# Fitting a minibinder to a Ligilactobacillus phosphoribosyltransferase domain

A tyrosine sits in the middle of this binding site, with oily side chains beside it and charged ones around the rim. It belongs to the target, a phosphoribosyltransferase domain-containing protein from Ligilactobacillus.

Target sequence: MLYNKALYVYQNDLMKSYFERYKFLGDYYLRKVFQREFEHFIYRNFPAKEWQYVPIPVSKQTFAVRKFNQVTGLVEHLPLKQYLSVKSETKEIQSHKNRFERLNTTQLFSCDAKLNLQLSKILLIDDIYTTGTTLYHAQKLMQQAGAQEIRSVTLAR

Starting minibinder, 67 residues: MTSDEFLDFLARSVREEDSPREALELLRAIKEFLRELGLDSEALEEAYEKFSEMEEELEEEVEEEER

Predicted structure:
Amino acid sequence: MLYNKALYVYQNDLMKSYFERYKFLGDYYLRKVFQREFEHFIYRNFPAKEWQYVPIPVSKQTFAVRKFNQVTGLVEHLPLKQYLSVKSETKEIQSHKNRFERLNTTQLFSCDAKLNLQLSKILLIDDIYTTGTTLYHAQKLMQQAGAQEIRSVTLAR
Amino acid sequence: MTSDEFLDFLARSVREEDSPREALELLRAIKEFLRELGLDSEALEEAYEKFSEMEEELEEEVEEEER
């Protein structure tokens, strides 16, 4: 499985309620509380001179309602690489996929087919690590693009 | 982290914000968060009052900075 490092491993109900207000009720200013510590945690453990920072995207539908990506809001001062997009629910390009890829999973994300990440170290950034499924789908695309090493970091798990 | 520790963390985060304007907006968002929870404990009521005092101080700082 994909390596993951989280800033917070346990959180209280008040802290969870605070984050939920930010994420689901769209109170964008609330991000600033976590932003400084999370950005510092990332820089300290995964220096920008060594790692490319790739945030997990939100769908167009989510963005239209929420007006922001909650992940990029937490790390807006980092040099982010927007390599990933959420797949359209109805769009599927099957002509370029082999049988193995179709049998393994329904891929959640897409990226530019010409993306070449050889010799790159990729840090995937998300807000909460639960089962790791979201990060696994992103990892597969970064591997297919040739990334040398892939790790992940989250605000909480 | 306990709820009291988280409330202290929120207060510290406001004071560490470099821009008085941004600190004020963050503080107002925090106060609204606390108010919508219902202020149903002594700790939450005390925190809300503390943040109200901080808000008055920040409003003065913002006025001085923007003059």

The tyrosine is the target's Y18, and its hydrophobic neighbors include L14, M15, L30, V33 and F34. The binder covers them mainly with its first two helices. Every structure and binding effect described here is computed rather than measured. A script chooses the edits, all in the binder, and each candidate is built from and compared with the working design, the best so far.

## Helix 2 and the target's Y18

The first candidate carries F33L and underperforms in silico. In the starting design, binder F33 lies against the target's L14, S17, Y18 and R21. The leucine version cannot be placed reliably, though a smaller side chain may leave this patch underfilled.

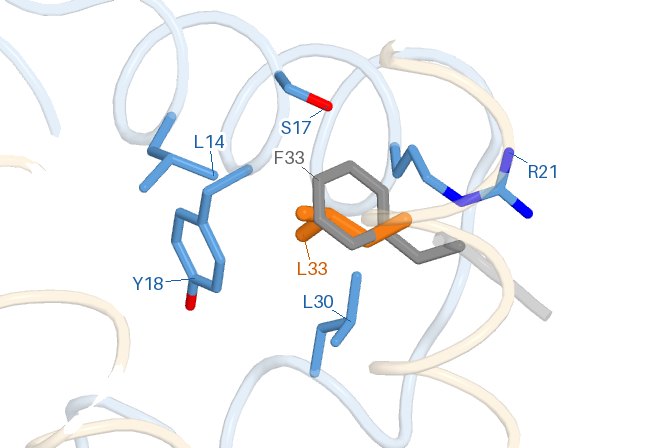
F33L near the target's L14, S17, Y18 and R21, with the old side chain in gray, the new one in orange and target residues in blue. Each close-up shows one of several predicted models, with close polar atoms joined by dashes; only those that persist from model to model count as bonds in the text.

For T2H with F33Y, the predicted effect is negative. Binder T2 only grazes the target's N12, while tyrosine adds a hydroxyl to the ring at 33. The modelled pose is again uncertain, and neither edit can be singled out.

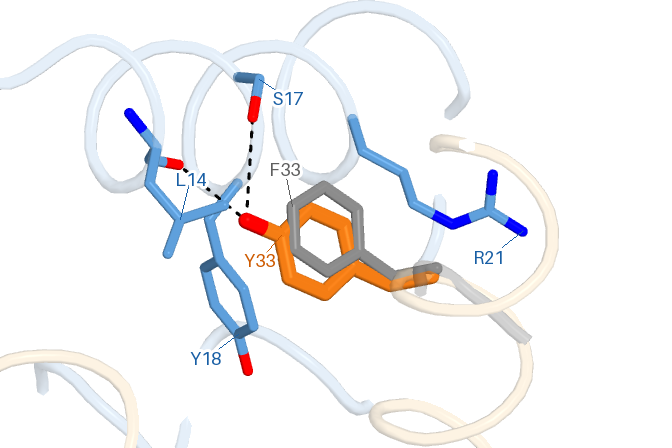
F33Y beside the target's L14, S17, Y18 and R21.

E36M with L37F is expected to give a weaker binder. Methionine cannot keep binder E36's salt bridge to the target's R21, and phenylalanine adds bulk where L37 brushes the target's L14. Without a dependable pose, either explanation is tentative.

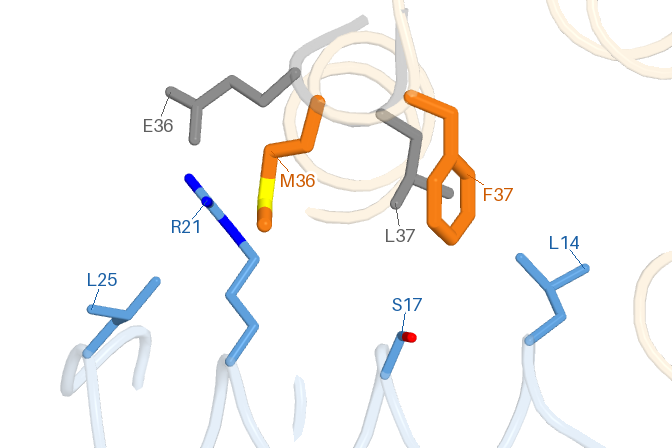
L37F and E36M laid onto the earlier design's pose, near the target's L14, S17, R21 and L25.

Next comes F33W, which outperforms in silico. Tryptophan keeps the phenylalanine's partners, reaches the target's L30 and hydrogen-bonds to its S17. A broader ring with a hydrogen-bond donor plausibly suits this partly polar patch, even as a few nearby contacts lapse. This becomes the working design.

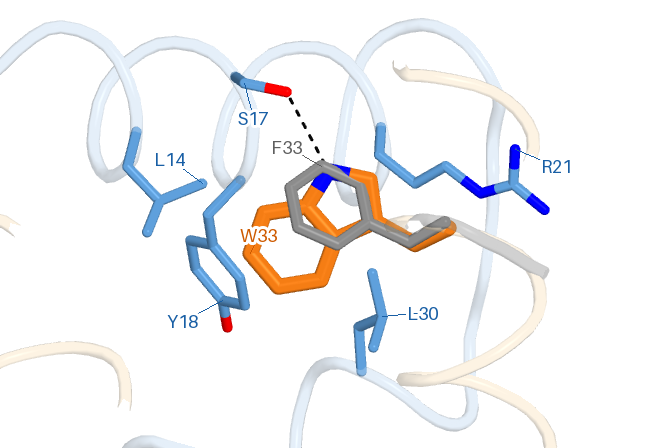
F33W among the target's L14, S17, Y18, R21 and L30.

## Helix 1 and the hydrophobic patch

With F6L, F9L, E25Q and A29S together, the predicted effect is strongly positive. Binder L6 keeps the target's L14 but gives up M15, Y18 and F34, while L9 retains V33, F34 and E37. On helix 2, Q25 still rests on the target's Y29 without the old hydrogen bond, and S29 gains one to the target's D27.

Binder R12 also forms a salt bridge with the target's E37. Smaller side chains may let helix 1 settle better, but the credit belongs to the group, and all four edits carry forward.

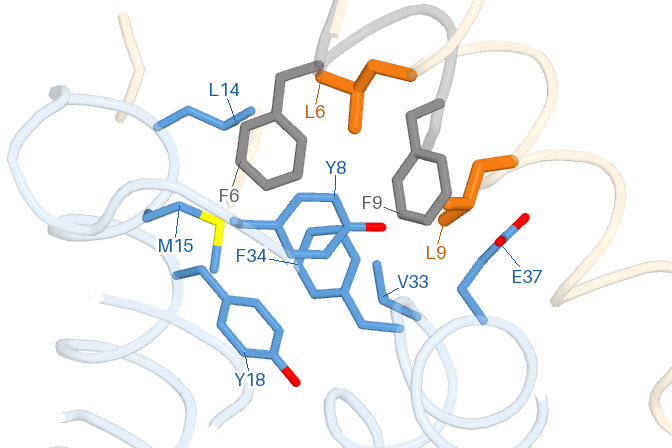
F9L and F6L against the target's L14, M15, Y18, V33, F34 and E37.

The L10M candidate is expected to be a stronger binder. Methionine touches the target's V33 more lightly than leucine does, so its own contacts do not explain the gain. Elsewhere, binder M1 and L6 pick up the target's F34, while W33 loses L14 and S17. M10 joins the working design.

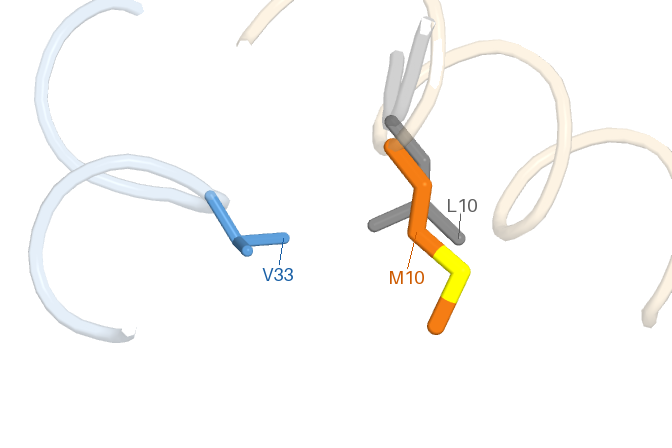
L10M next to the target's V33.

Combining L6A, L9W, R12K and E16L underperforms by a wide margin in silico. Binder A6 no longer reaches the target's F34, and W9 loses both V33 and F34. The salt bridges from position 12 to the target's E37 and from 16 to its R36 also disappear, so hydrophobic and charged contacts suffer together.

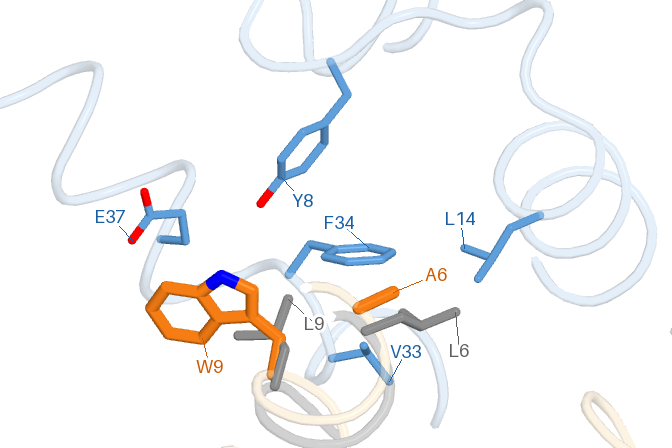
L9W and L6A near the target's L14, V33, F34 and E37.

## The charged rim and the center it surrounds

E17K paired with E36H has a negative predicted effect. Binder E17, in the loop after helix 1, forms a salt bridge with the target's K32, and lysine puts a like charge there instead. Position 36 barely meets the target's R21 before or after, making the charge reversal the likelier cause.

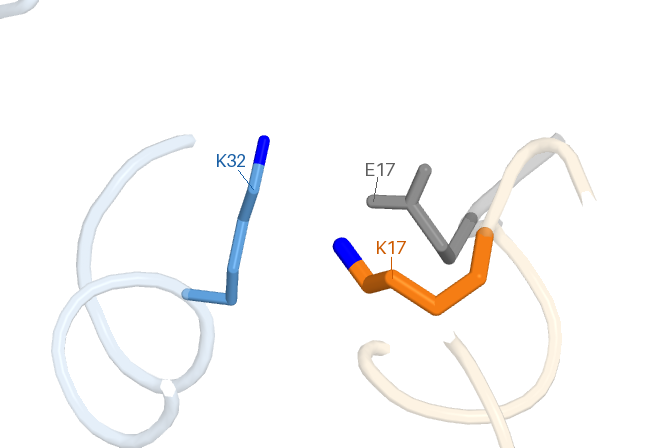
E17K beside the target's K32.

A candidate with L6P, S13V, E22A and W33A is expected to be a much weaker binder. Binder A33 loses the target's Y18 and V33, probably leaving a gap. P6 keeps the leucine's partners, but proline can distort a helix. V13 gains contact with the target's V33, while A22 loses a faint touch on its Y29.

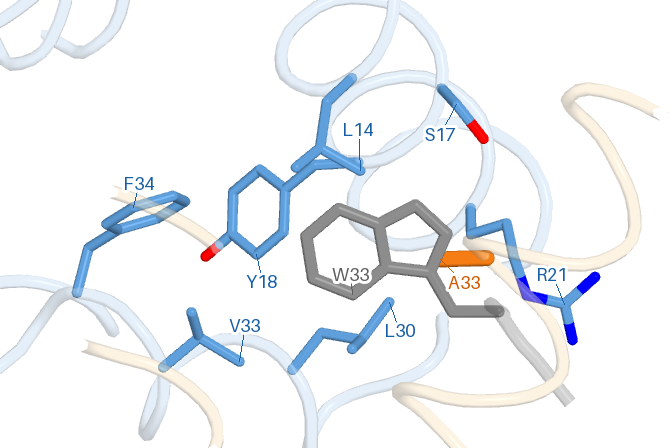
W33A facing the target's S17, Y18, R21 and V33.

On its own, E17K underperforms in silico. The salt bridge to the target's K32 again gives way to neighboring positive charges, and a new hydrogen bond from binder Q25 to the target's Y29 does not compensate. This isolated edit supports keeping an acid at 17.

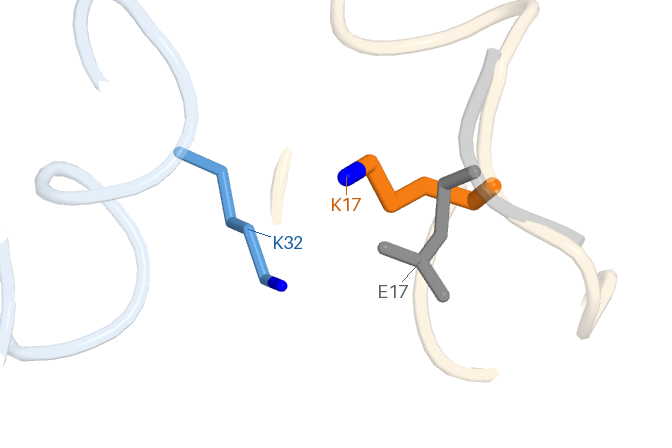
The single edit E17K opposite the target's K32.

The predicted effect of L9F, E16M, E17K and L26M is strongly negative. The edits remove the acids that pair with the target's R36 and K32, and alter the leucines that meet its V33, F34 and K32. No trustworthy pose emerges, so the new contacts are unknown.

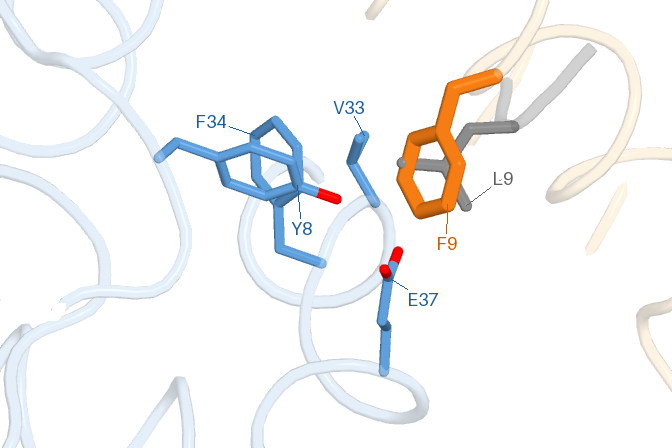
L9F near the target's Y8, V33, F34 and E37.

L6Y, L9F, E16D and Q25A together underperform heavily in silico. Binder D16 preserves the salt bridge to the target's R36, and A25 still touches its Y29. Y6 adds the target's M15, while F9 trades V33 for Y8. Binder M1 loses the target's F34, hinting that the two rings crowd this end of the interface.

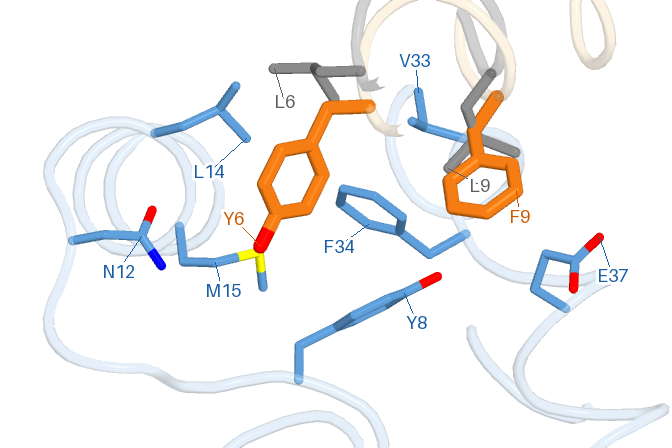
L9F and L6Y among the target's Y8, L14, M15, V33 and F34.

## Along helix 2, from the target's D27 to its D13

E32D leaves predicted binding essentially unchanged. The shorter acid loses the salt bridge to the target's R21 but also ends a close approach to its negatively charged D27. The two effects may cancel, and the working design keeps E32.

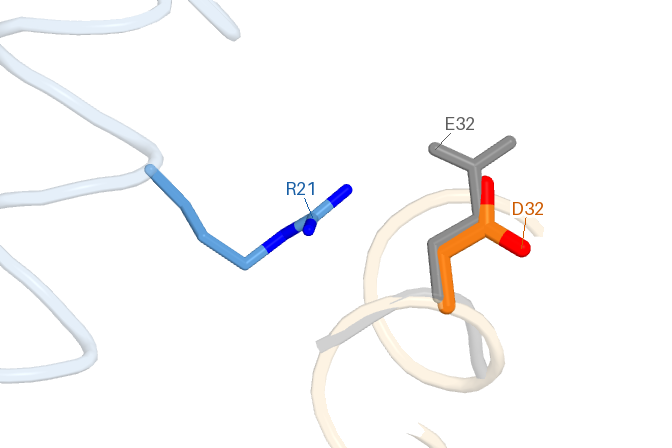
E32D beside the target's R21.

With E22D, Q25M, S29Y and L37E, the candidate is expected to be a far weaker binder. Binder D22 gains a hydrogen bond to the target's Y29, and M25 stays against that ring. However, tyrosine at binder position 29 loses the hydrogen bond to the target's D27. The glutamate at 37 also leaves the target's oily L14 for S17.

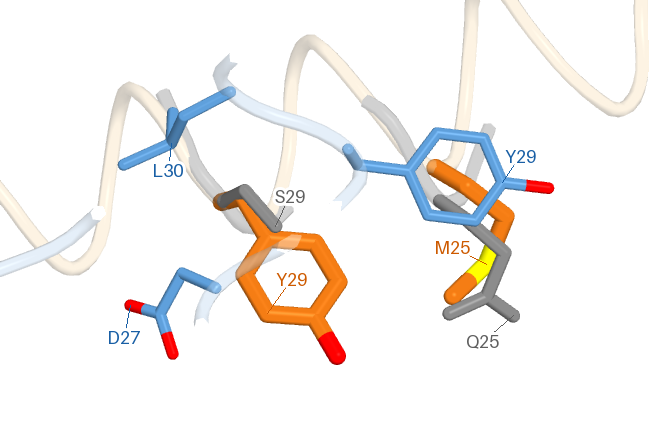
S29Y and Q25M near the target's D27, Y29 and L30.

For S29I alone, the predicted effect is sharply negative. Isoleucine touches the target's Y29 and L30 but cannot hydrogen-bond to D27, and binder W33 loses the target's V33. As with the tyrosine, added bulk and a lost hydrogen bond suggest that this spot suits a small polar residue.

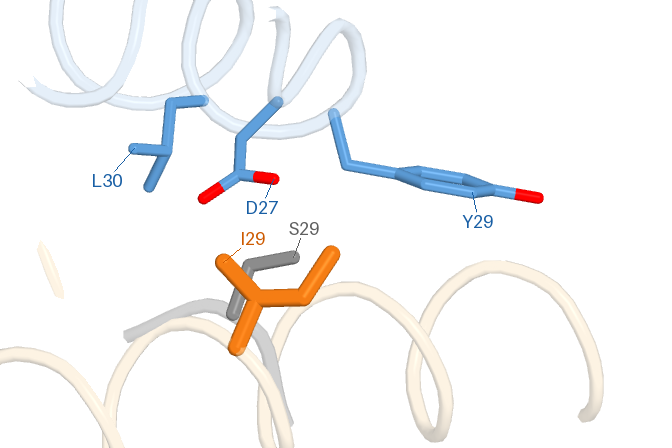
S29I among the target's D27, Y29 and L30.

W33L with L37M outperforms in silico. Binder L33 gives up the tryptophan's hydrogen bond but lies against the target's S17, Y18 and L30. M37 extends beyond the target's L14 to D13 and S17, and binder L6 and L7 gain contact with the target's M15 and L14, respectively.

Leucine at 33 is unfavorable in the starting design, so its value appears to depend on its surroundings. Methionine may cover space that it leaves open, though no candidate separates the two. Both enter the working design.

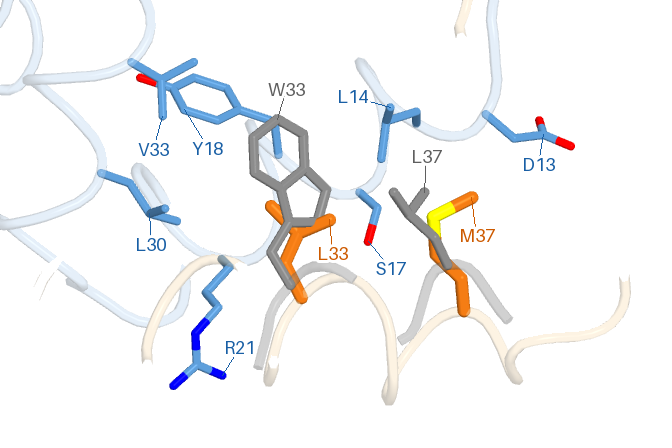
W33L and L37M against the target's D13, L14, S17, Y18 and L30.

## Where the two helices meet the target's L14 and F34

L9F by itself is expected to make a much weaker binder. Phenylalanine meets the same target residues as leucine, V33, F34 and E37, so its contacts alone do not explain the drop. Binder M1 again loses the target's F34, which suggests that the ring disturbs the neighboring fit.

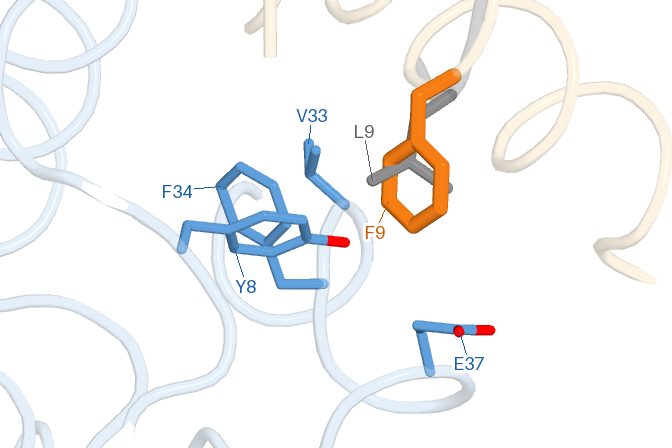
L9F alongside the target's Y8, V33, F34 and E37.

The set L6F, S13R, Q25E and L33F underperforms markedly in silico. Binder F6 adds the target's Y18, F33 trades L30 for L14 and R21, and E25 stays on Y29. R13 forms a salt bridge with the target's E37 but also sits against its positive R36. Meanwhile, binder L9 loses the target's V33 and M10 loses L14, so the extra bulk may be displacing useful contacts.

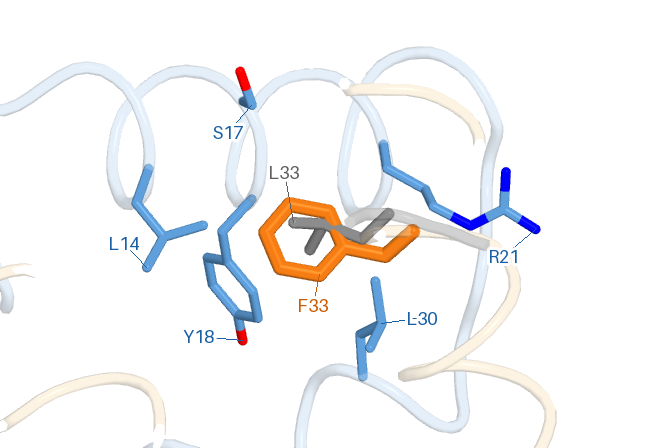
L33F near the target's L14, S17, Y18, R21 and L30.

## What this target wants

The best design overall carries F6L, F9L, L10M, E25Q, A29S, F33L and L37M. It is expected to be a much stronger binder than the starting design, and its interface is modelled with confidence.

Final sequence: MTSDELLDLMARSVREEDSPREALQLLRSIKELLREMGLDSEALEEAYEKFSEMEEELEEEVEEEER

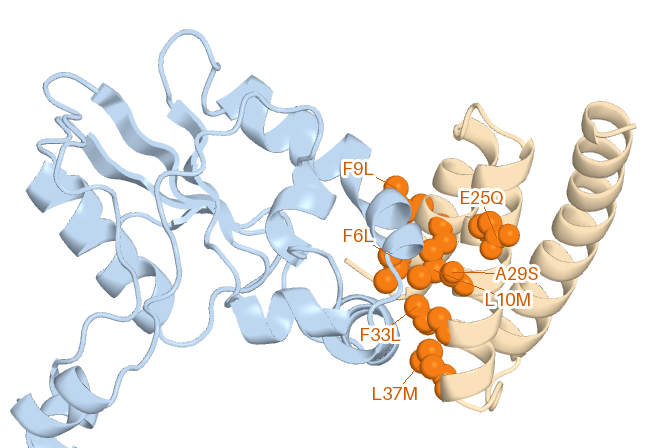
The final complex, with the target in pale blue, the binder in pale orange and side chains that differ from the start as orange spheres.

The predictions favor a core of leucines and methionines. Binder L6, L9 and M10 cover the target's L14, M15, V33 and F34, with the clearest single-edit support for leucine at 9 and methionine at 10. Binder L33 and M37 cover the target's Y18, S17 and L14 as a pair. Position 33 needs a substantial hydrophobic side chain, whose best size seems to depend on its neighbors.

At the rim, the predictions favor a small hydrogen-bond donor at binder position 29 for the target's D27, and an acid at 17 for its K32. Binder R12 and E16 pair with the target's E37 and R36, though neither is tested alone, while position 32 tolerates either acid. The changes to avoid are an aromatic ring at 9, bulk at 29 and a positive charge at 17. Rings at 6 and alanine at 33 also look unfavorable, but only on the evidence of combined edits.